Nanobody mutations against a putative thioredoxin disulfide isomerase from Psychroflexus

The target was a putative thioredoxin disulfide isomerase from Psychroflexus, possibly a single domain of the full protein, with this sequence: MKLTALIMFLCLGLTSFAQDWTYDIEEAKTQAKKNNKDILLLFSGSDWCAPCIKLDRQIWQSEQFKAHASEKLILVRADFPRRKSNKPSKAIQDKNNALAAEYNTSGYFPFVLLLNSEGEVLNKLGYKNISPNDYITAIYAK

Its binding site combined a helical patch (Asn97, Ala100 and Ala101), the loop that follows (Asn104 through Phe109), and residues from other loops (Trp48, Phe80 and Arg82).

The binder was a 113-residue nanobody that started from this sequence: QVQLQESGGGLVQAGGSLRLSCAASGNIDDLFNMGWYRQAPGKEREFVAAIILGVKTNYADSVKGRFTISRDNAKNTVYLQMNSLKPEDTAVYYCASLFGGYWGQGTQVTVSS

Computed backbone of the complex, before any changes:
Amino acid sequence: MKLTALIMFLCLGLTSFAQDWTYDIEEAKTQAKKNNKDILLLFSGSDWCAPCIKLDRQIWQSEQFKAHASEKLILVRADFPRRKSNKPSKAIQDKNNALAAEYNTSGYFPFVLLLNSEGEVLNKLGYKNISPNDYITAIYAK
Amino acid sequence: QVQLQESGGGLVQAGGSLRLSCAASGNIDDLFNMGWYRQAPGKEREFVAAIILGVKTNYADSVKGRFTISRDNAKNTVYLQMNSLKPEDTAVYYCASLFGGYWGQGTQVTVSS
């Protein structure tokens, strides 16, 4: 009984909510308006871009970022994997290319943008080897 | 998989012109968004020009009005027409599949004063 209760407590304490990254910027704008949130737009190369992979491991998967994002942000990811097995559907690839044509015309990776609910750019940054809390501060700094 | 091969680099006098070519082959889905970057010795690689979705162009401020990117879809080749060249344009020029992470080997452009 006590060991089973401890395991249940540890499982509840270890369960973290999955991040809800969407590919749909228009849905994101709608949700951002409804919930009075900003949008974080990420351009990533998930299977070839070493600083993109570091950013994911160090920042996006941190409990500090997950807690902040669930409260303050709508998350949009435009991922451009290289391996055929990792490529999304044609429809998603087309949306990712359209996002790049609007927000990442210079082809930077990783590229992180803070947008308001109308899709206007408030800030942009790349990879930084800093703590999750410092990165969150940097997302909003000019 | 994508293969990119640049050509057309060389030595040119200031005020002259060069046309760079980038022959591309491979998965067409990785070839919609193409660009040119350059790197001078001791400097970071910098953006020069891009053609997005096969039609939309973007240029670095330092080359606007002098450089033109274009694409021949039948030949799957991207061009960079460089006019009114300056010594500060001296660099290795790289063709890239934007967002696919593919790069060519580079072609040297040297502009003498």
């Amino acid at each position: 009984m006590k060991l089973t209760a401890l395991i249940m407590f540890l499982c509840l304490g270890l369960t973290s909510f999955a991040q809800d990254w969407t590919y749909d910027i228009e849905e994101a704008k709608t949700q951002a308006k409804k919930n009075n949130k900003d949008i974080l737009l990420l351009f990533s190369g998930s299977d070839w871009c070493a600083p993109c992979i570091k950013l994911d491991r160090q920042i996006w998967q941190s409990e500090q970022f997950k807690a902040h994002a669930s409260e303050k942000l709508i998350l949009v990811r435009a991922d451009f994997p290289r391996r055929k097995s990792n490529k999304p559907s044609k429809a998603i690839q087309d949306k990712n290319n359209a996002l790049a044509a609007e927000y990442n015309t210079s082809g930077y990776f990783p590229f992180v943008l803070l947008l308001n609910s109308e899709g206007e750019v408030l800030n942009k940054l790349g990879y930084k080897n800093i703590s999750p809390n410092d990165y969150i501060t940097a997302i909003y700094a000019k | 998989q994508v293969q990119l091969q640049e050509s057309g680099g060389g030595l040119v006098q200031a005020g002259g012109s060069l046309r760079l070519s980038c022959a591309a082959s491979g998965n067409i889905d990785d070839l919609f968004n193409m660009g040119w970057y350059r790197q001078a010795p001791g400097k970071e690689r910098e953006f020069v020009a891009a053609i997005i979705l096969g039609v939309k162009t973007n240029y670095a401020d330092s080359v606007k009005g002098r450089f033109t990117i274009s694409r021949d879809n039948a030949k799957n080749t991207v061009y960079l027409q460089m006019n009114s060249l300056k010594p500060e344009d001296t660099a290795v020029y790289y063709c890239a599949s934007l967002f696919g992470g593919y790069w060519g080997q580079g072609t040297q452009v040297t502009v003498s004063s």

Numbering runs sequentially along each chain and follows no antibody scheme. At the start, the binder's CDR2 lay against the target's helix and Thr105, while its framework residues Tyr37 and Phe47 met target Ser106. CDR3 reached the target's Phe80, Arg82, Ala100, Gly107 and Phe109, and CDR1 made polar contacts with target Lys87 and Asn97.

Each candidate was a single mutation of the template, meaning the best design up to that point. All the structures and effects described here were computed from models of the interface, and none was measured.

1. Binder Leu98, a CDR3 residue resting against target Gly107, was mutated to Asn. Predicted affinity decreased, and the starting design remained the template. The variant had no reliable pose from which to read contacts. A plausible reason is that a polar amide was costly to bury where leucine had covered the target's backbone.

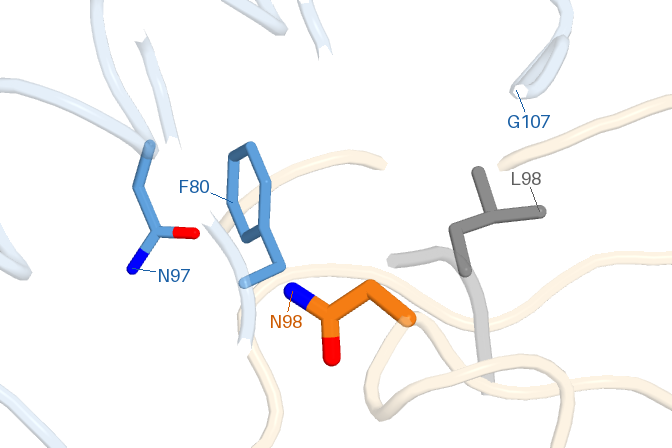
Leu98 to Asn near target Phe80, Asn97 and Gly107, with the old side chain in gray, the new one in orange and target residues in blue. Dashes in these pictures mark polar contacts in a single prediction; some don't hold up in repeat predictions, and the text doesn't count them.

2. In the binder's CDR2, Lys56 was changed to Arg. The lysine had hydrogen bonded to the backbone of target Ala101. This lowered predicted affinity, and the mutation was dropped. The binder's placement became uncertain even though the charge was preserved, which suggests that the broad guanidinium group could not stand in for lysine's compact amine.

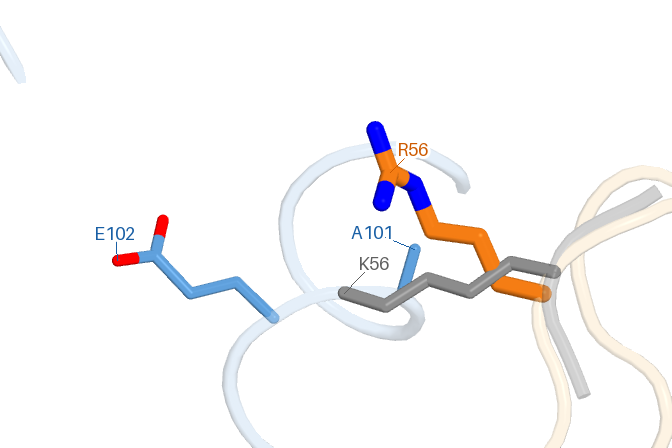
Lys56 to Arg, shown with target Ala101 and Glu102.

3. The next candidate took binder Lys56 to Met, again replacing the hydrogen bond partner of target Ala101. Predicted affinity fell, so lysine stayed. No dependable pose emerged. Methionine is similarly long and flexible, but its side chain cannot donate a hydrogen bond, and that may have been what was missing.

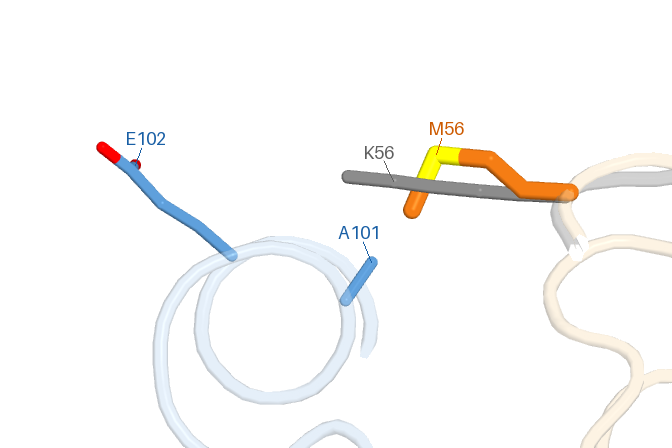
Lys56 to Met, overlaid on the template's pose beside target Ala101 and Glu102.

4. Binder Leu53, which lay in CDR2 against Asn97 and Ala101 of the target helix, was mutated to Asn. Predicted affinity increased, and this candidate became the template. Asn53 kept the contact with target Asn97 and gave up Ala101, while binder Phe32 now also touched Asn97. A neutral amide may have suited this partly polar surface better than leucine did, although the gain could also have come through Phe32.

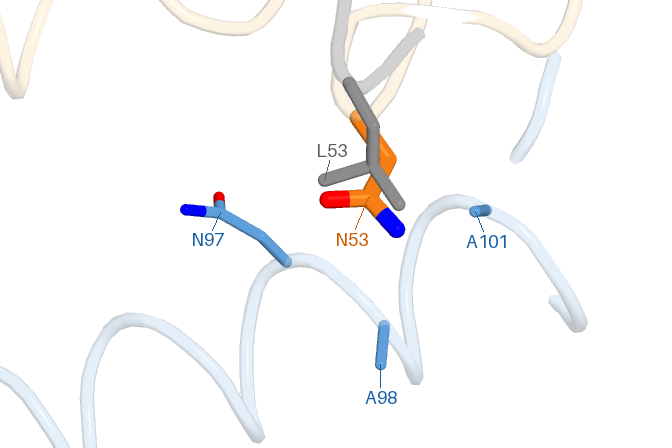
Leu53 to Asn beside target Asn97, Ala98 and Ala101.

5. On the template carrying Asn53, binder Tyr102 was changed to Glu. This CDR3 tyrosine had leaned against target Arg82. Predicted affinity decreased sharply, and tyrosine was retained. The complex could not be modelled with confidence, so there was no evidence of a salt bridge. An aromatic ring offers arginine a broad face to lie on, and an opposite charge was apparently no substitute for it.

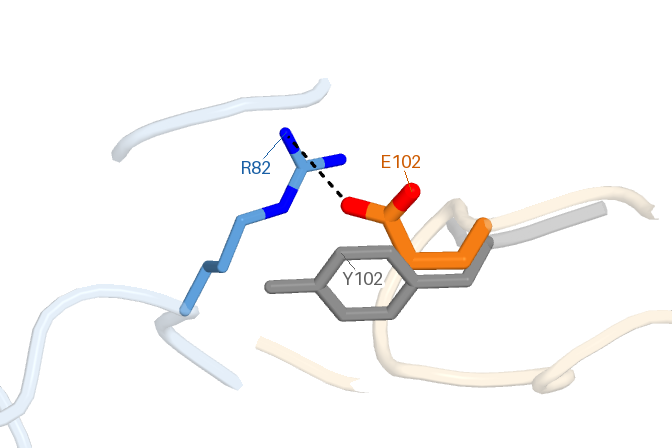
Tyr102 to Glu, with target Arg82.

6. Binder Asp29, a CDR1 residue in contact with target Gln93, was mutated to Thr. Predicted affinity was essentially unchanged, and the template stayed as it was. Thr29 made no consistent contact with the target. The salt bridge from binder Asp30 to target Lys87 also disappeared, as did the contacts of binder Phe32 with target Asn97 and binder Phe99 with target Gly107. Since their loss had no clear cost, these interactions probably contributed little.

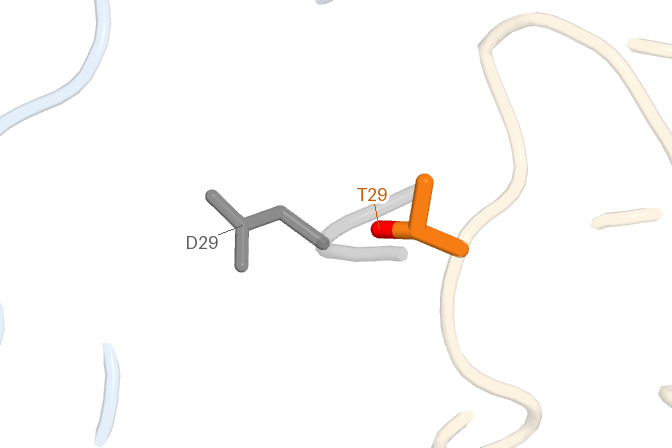
Asp29 to Thr, with the earlier binder overlaid on the new pose and no target residue near enough to draw.

7. Binder Gly101 in CDR3, whose backbone hydrogen bonded to target Arg82, was replaced with Met. The result was a decrease in predicted affinity, so glycine was kept. The bound arrangement was uncertain. Adding a side chain may have crowded the interface or disfavored the loop shape that presented the backbone to the arginine.

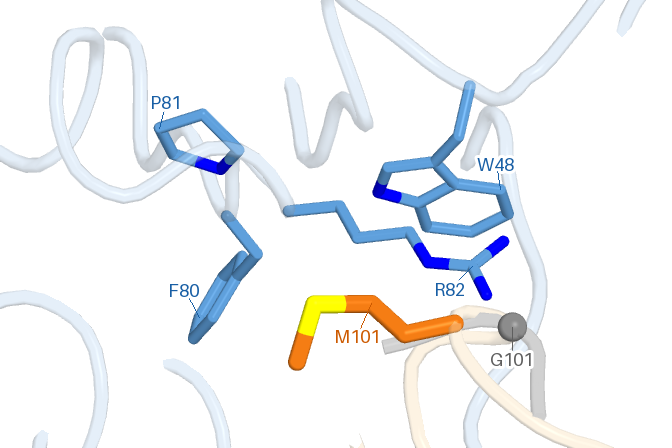
Gly101 to Met among target Trp48, Phe80, Pro81 and Arg82.

8. This candidate changed binder Leu98 to Phe, at the position touching target Gly107. Predicted affinity held about level, and leucine remained in the template. The ring kept the Gly107 contact and extended to target Ser106, so touching more of the target did not in itself help. Taken with the Asn result, this suggests that the position needed a nonpolar group but had some freedom in size.

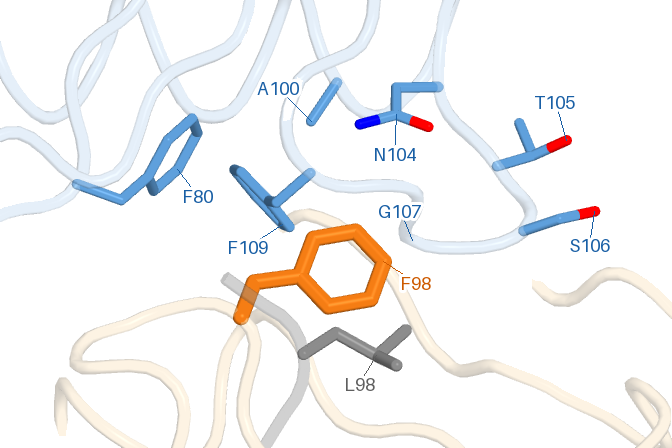
Leu98 to Phe, with target Phe80, Ala100, Asn104 through Gly107, and Phe109.

9. Binder Phe99 was mutated to Ile. In the template, this CDR3 ring sat among the target's Phe80, Ala100, Asn104, Gly107 and Phe109. A large decrease in predicted affinity followed, and the mutation was discarded. No trustworthy pose was obtained. Isoleucine is hydrophobic too, but being shorter and branched, it probably could not fill the space beside the target's aromatic rings.

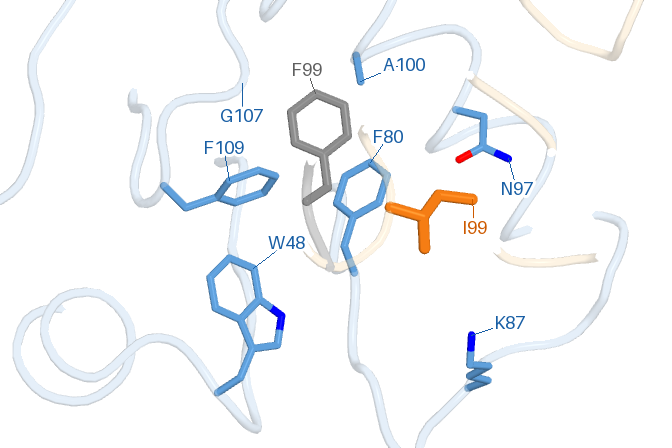
Phe99 to Ile, with target residues including Phe80, Ala100, Gly107 and Phe109.

10. Back in CDR1, binder Asp29, the neighbor of target Gln93, was changed to His. Predicted affinity went down, leaving Asp in place. The binder could not be positioned reliably, and the contacts do not explain the loss. Removing the negative charge was unlikely to be the whole cause, because Thr had been tolerated. The bulk of the imidazole ring is one possibility.

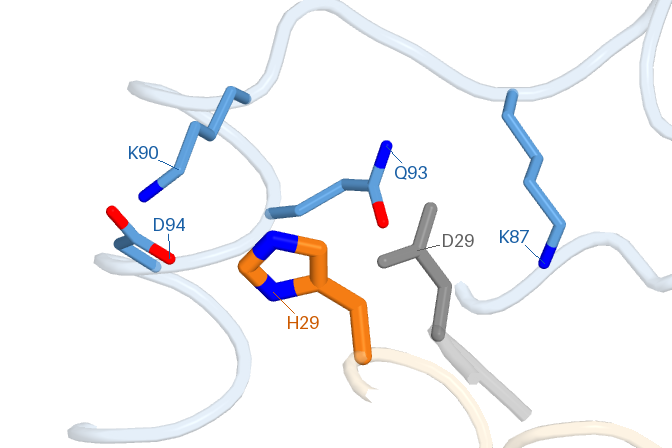
Asp29 to His near target Lys87, Lys90, Gln93 and Asp94.

11. Binder Phe99 was next mutated to Asn, removing the ring from the pocket lined by target Phe80, Ala100 and Phe109. Predicted affinity decreased, and the template was kept. There was no convincing bound model, but a small amide would likely leave the pocket underfilled. The nonpolar Ile had fared even worse, so size and flat shape seemed to matter more than hydrophobicity alone.

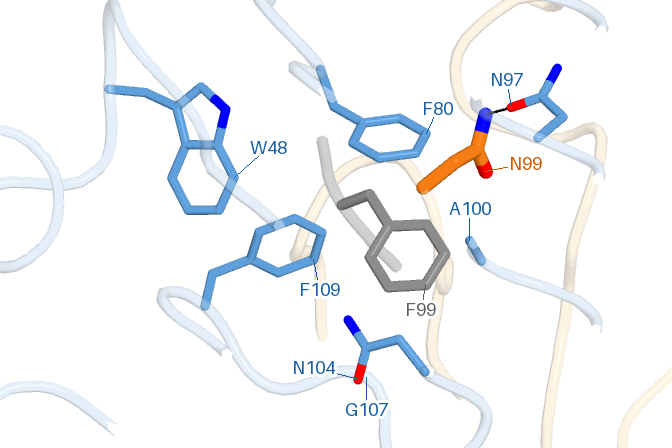
Phe99 to Asn, with target residues including Phe80, Ala100, Asn104 and Phe109.

12. Binder Asn53, which touched target Asn97, was changed to Asp. This reduced predicted affinity, so Asn53 was carried on. The variant's pose was too uncertain to interpret. Because the two side chains are nearly the same shape, the likely cause was the cost of partly burying a charge, or the loss of the amide's hydrogen bond donor.

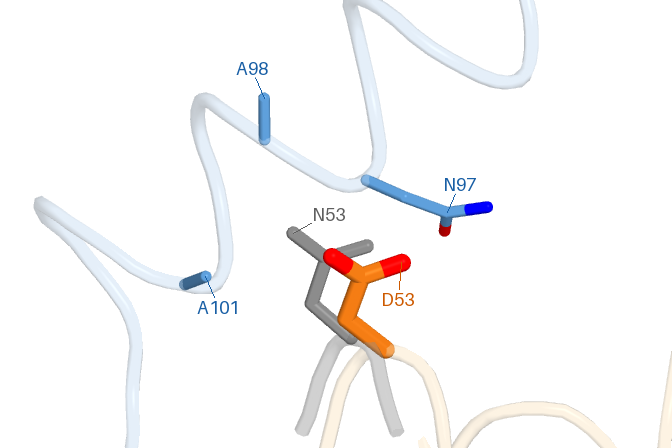
Asn53 to Asp beside target Asn97, Ala98 and Ala101.

13. Binder Lys56 was mutated to Ile. In this template the lysine touched target Thr105 as well as bonding to the backbone of Ala101. Predicted affinity dropped steeply, and lysine was again retained. No clear binding mode was found. Isoleucine lacks both the reach and the amine, and together with Arg and Met it pointed to a preference for a slender chain with a small charged tip.

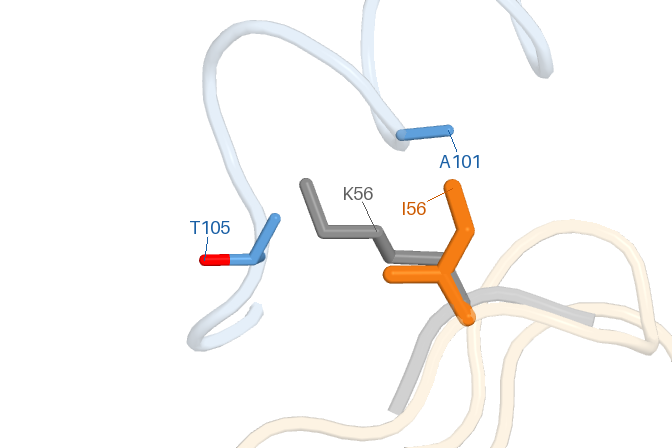
Lys56 to Ile, overlaid on the template's pose beside target Ala101 and Thr105.

14. Binder Gly101, the backbone partner of target Arg82, was changed to Gln. Predicted affinity was lower than the template's, and the candidate was set aside. Its contacts could not be established. A polar side chain had now failed much as the nonpolar Met had, hinting that the difficulty lay in having a side chain there at all.

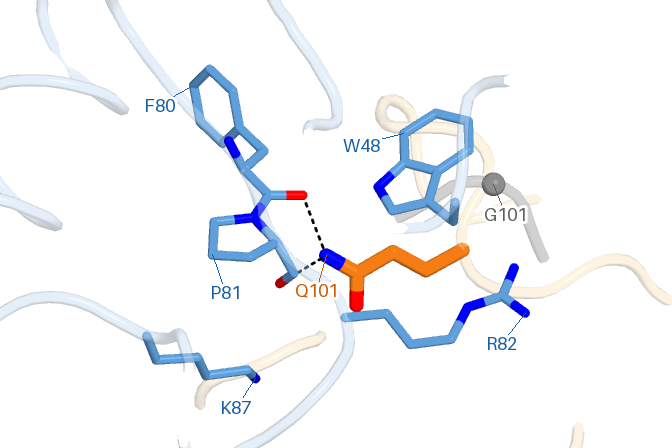
Gly101 to Gln, with target Trp48, Phe80, Pro81, Arg82 and Lys87.

15. Another candidate took binder Gly101 to Thr, at the same backbone contact with target Arg82. The decrease in predicted affinity was large, and glycine stayed. This variant also lacked a reliable pose. Threonine branches right next to the backbone and restricts its angles, so the heavier penalty fits the idea that the loop relied on glycine's conformational freedom.

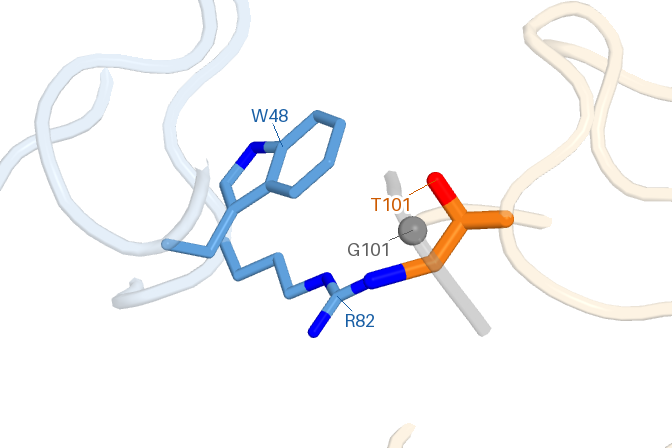
Gly101 to Thr near target Trp48 and Arg82.

16. Binder Phe99, surrounded by target Phe80, Ala100, Asn104, Gly107 and Phe109, was mutated to Trp. Predicted affinity increased greatly, and this candidate became the template. Trp99 kept the contacts with target Phe80, Ala100 and Phe109, left Gly107, reached Asn97 and Ala101, and hydrogen bonded to the backbone of Asn104. Binder Phe47 also gained a contact with target Tyr108. Meanwhile, binder Asp30 lost its salt bridge to target Lys87, and binder Phe32 and Asn33 lost their contacts with target Asn97. The larger indole probably filled the pocket better while its NH anchored it, outweighing those CDR1 losses.

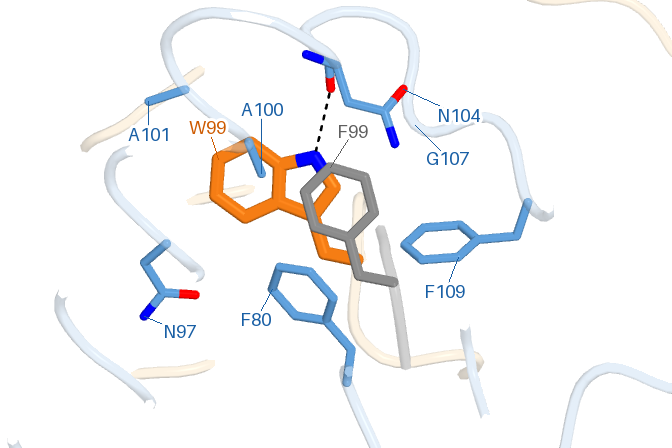
Phe99 to Trp among target Phe80, Asn97, Ala100, Ala101, Asn104, Gly107 and Phe109.

The best design overall was candidate 16, which carried Leu53 to Asn and Phe99 to Trp. Its predicted affinity was far higher than that of the starting nanobody, and its interface was modelled with confidence. Its sequence was: QVQLQESGGGLVQAGGSLRLSCAASGNIDDLFNMGWYRQAPGKEREFVAAIINGVKTNYADSVKGRFTISRDNAKNTVYLQMNSLKPEDTAVYYCASLWGGYWGQGTQVTVSS

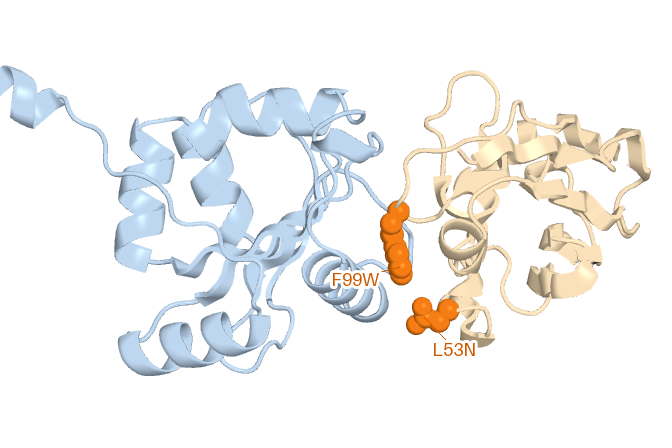
The final complex, with the target in pale blue, the binder in pale orange, and the side chains from Leu53 to Asn and Phe99 to Trp as orange spheres.

For this target, the predictions favored above all a large aromatic residue at binder position 99, best of all Trp, which could both lie against target Phe80 and Phe109 and bond to the backbone of Asn104. Around it in CDR3, they favored Leu or Phe at 98 over target Gly107, with Gly101 and Tyr102 engaging target Arg82. The rest of the final interface came from binder Tyr37, Phe47, Ile52 and Asn58, which were never varied. Tyr37 and Asn58 supplied hydrogen bonds to the target's loop at Thr105 and Ser106, and Phe47 and Ile52 added nonpolar contact.

In the binder's CDR2, the predictions preferred neutral Asn at 53 and Lys at 56, although neither showed a steady contact in the final model and neither was retested alongside Trp99. The CDR1 contacts looked more dispensable, even though His at 29 was unfavorable. The other changes to avoid, going by predicted affinity, were smaller nonaromatic residues at 99, any replacement of Gly101 or Lys56 of the kinds tried, a polar amide at 98, and acidic side chains at 53 or 102.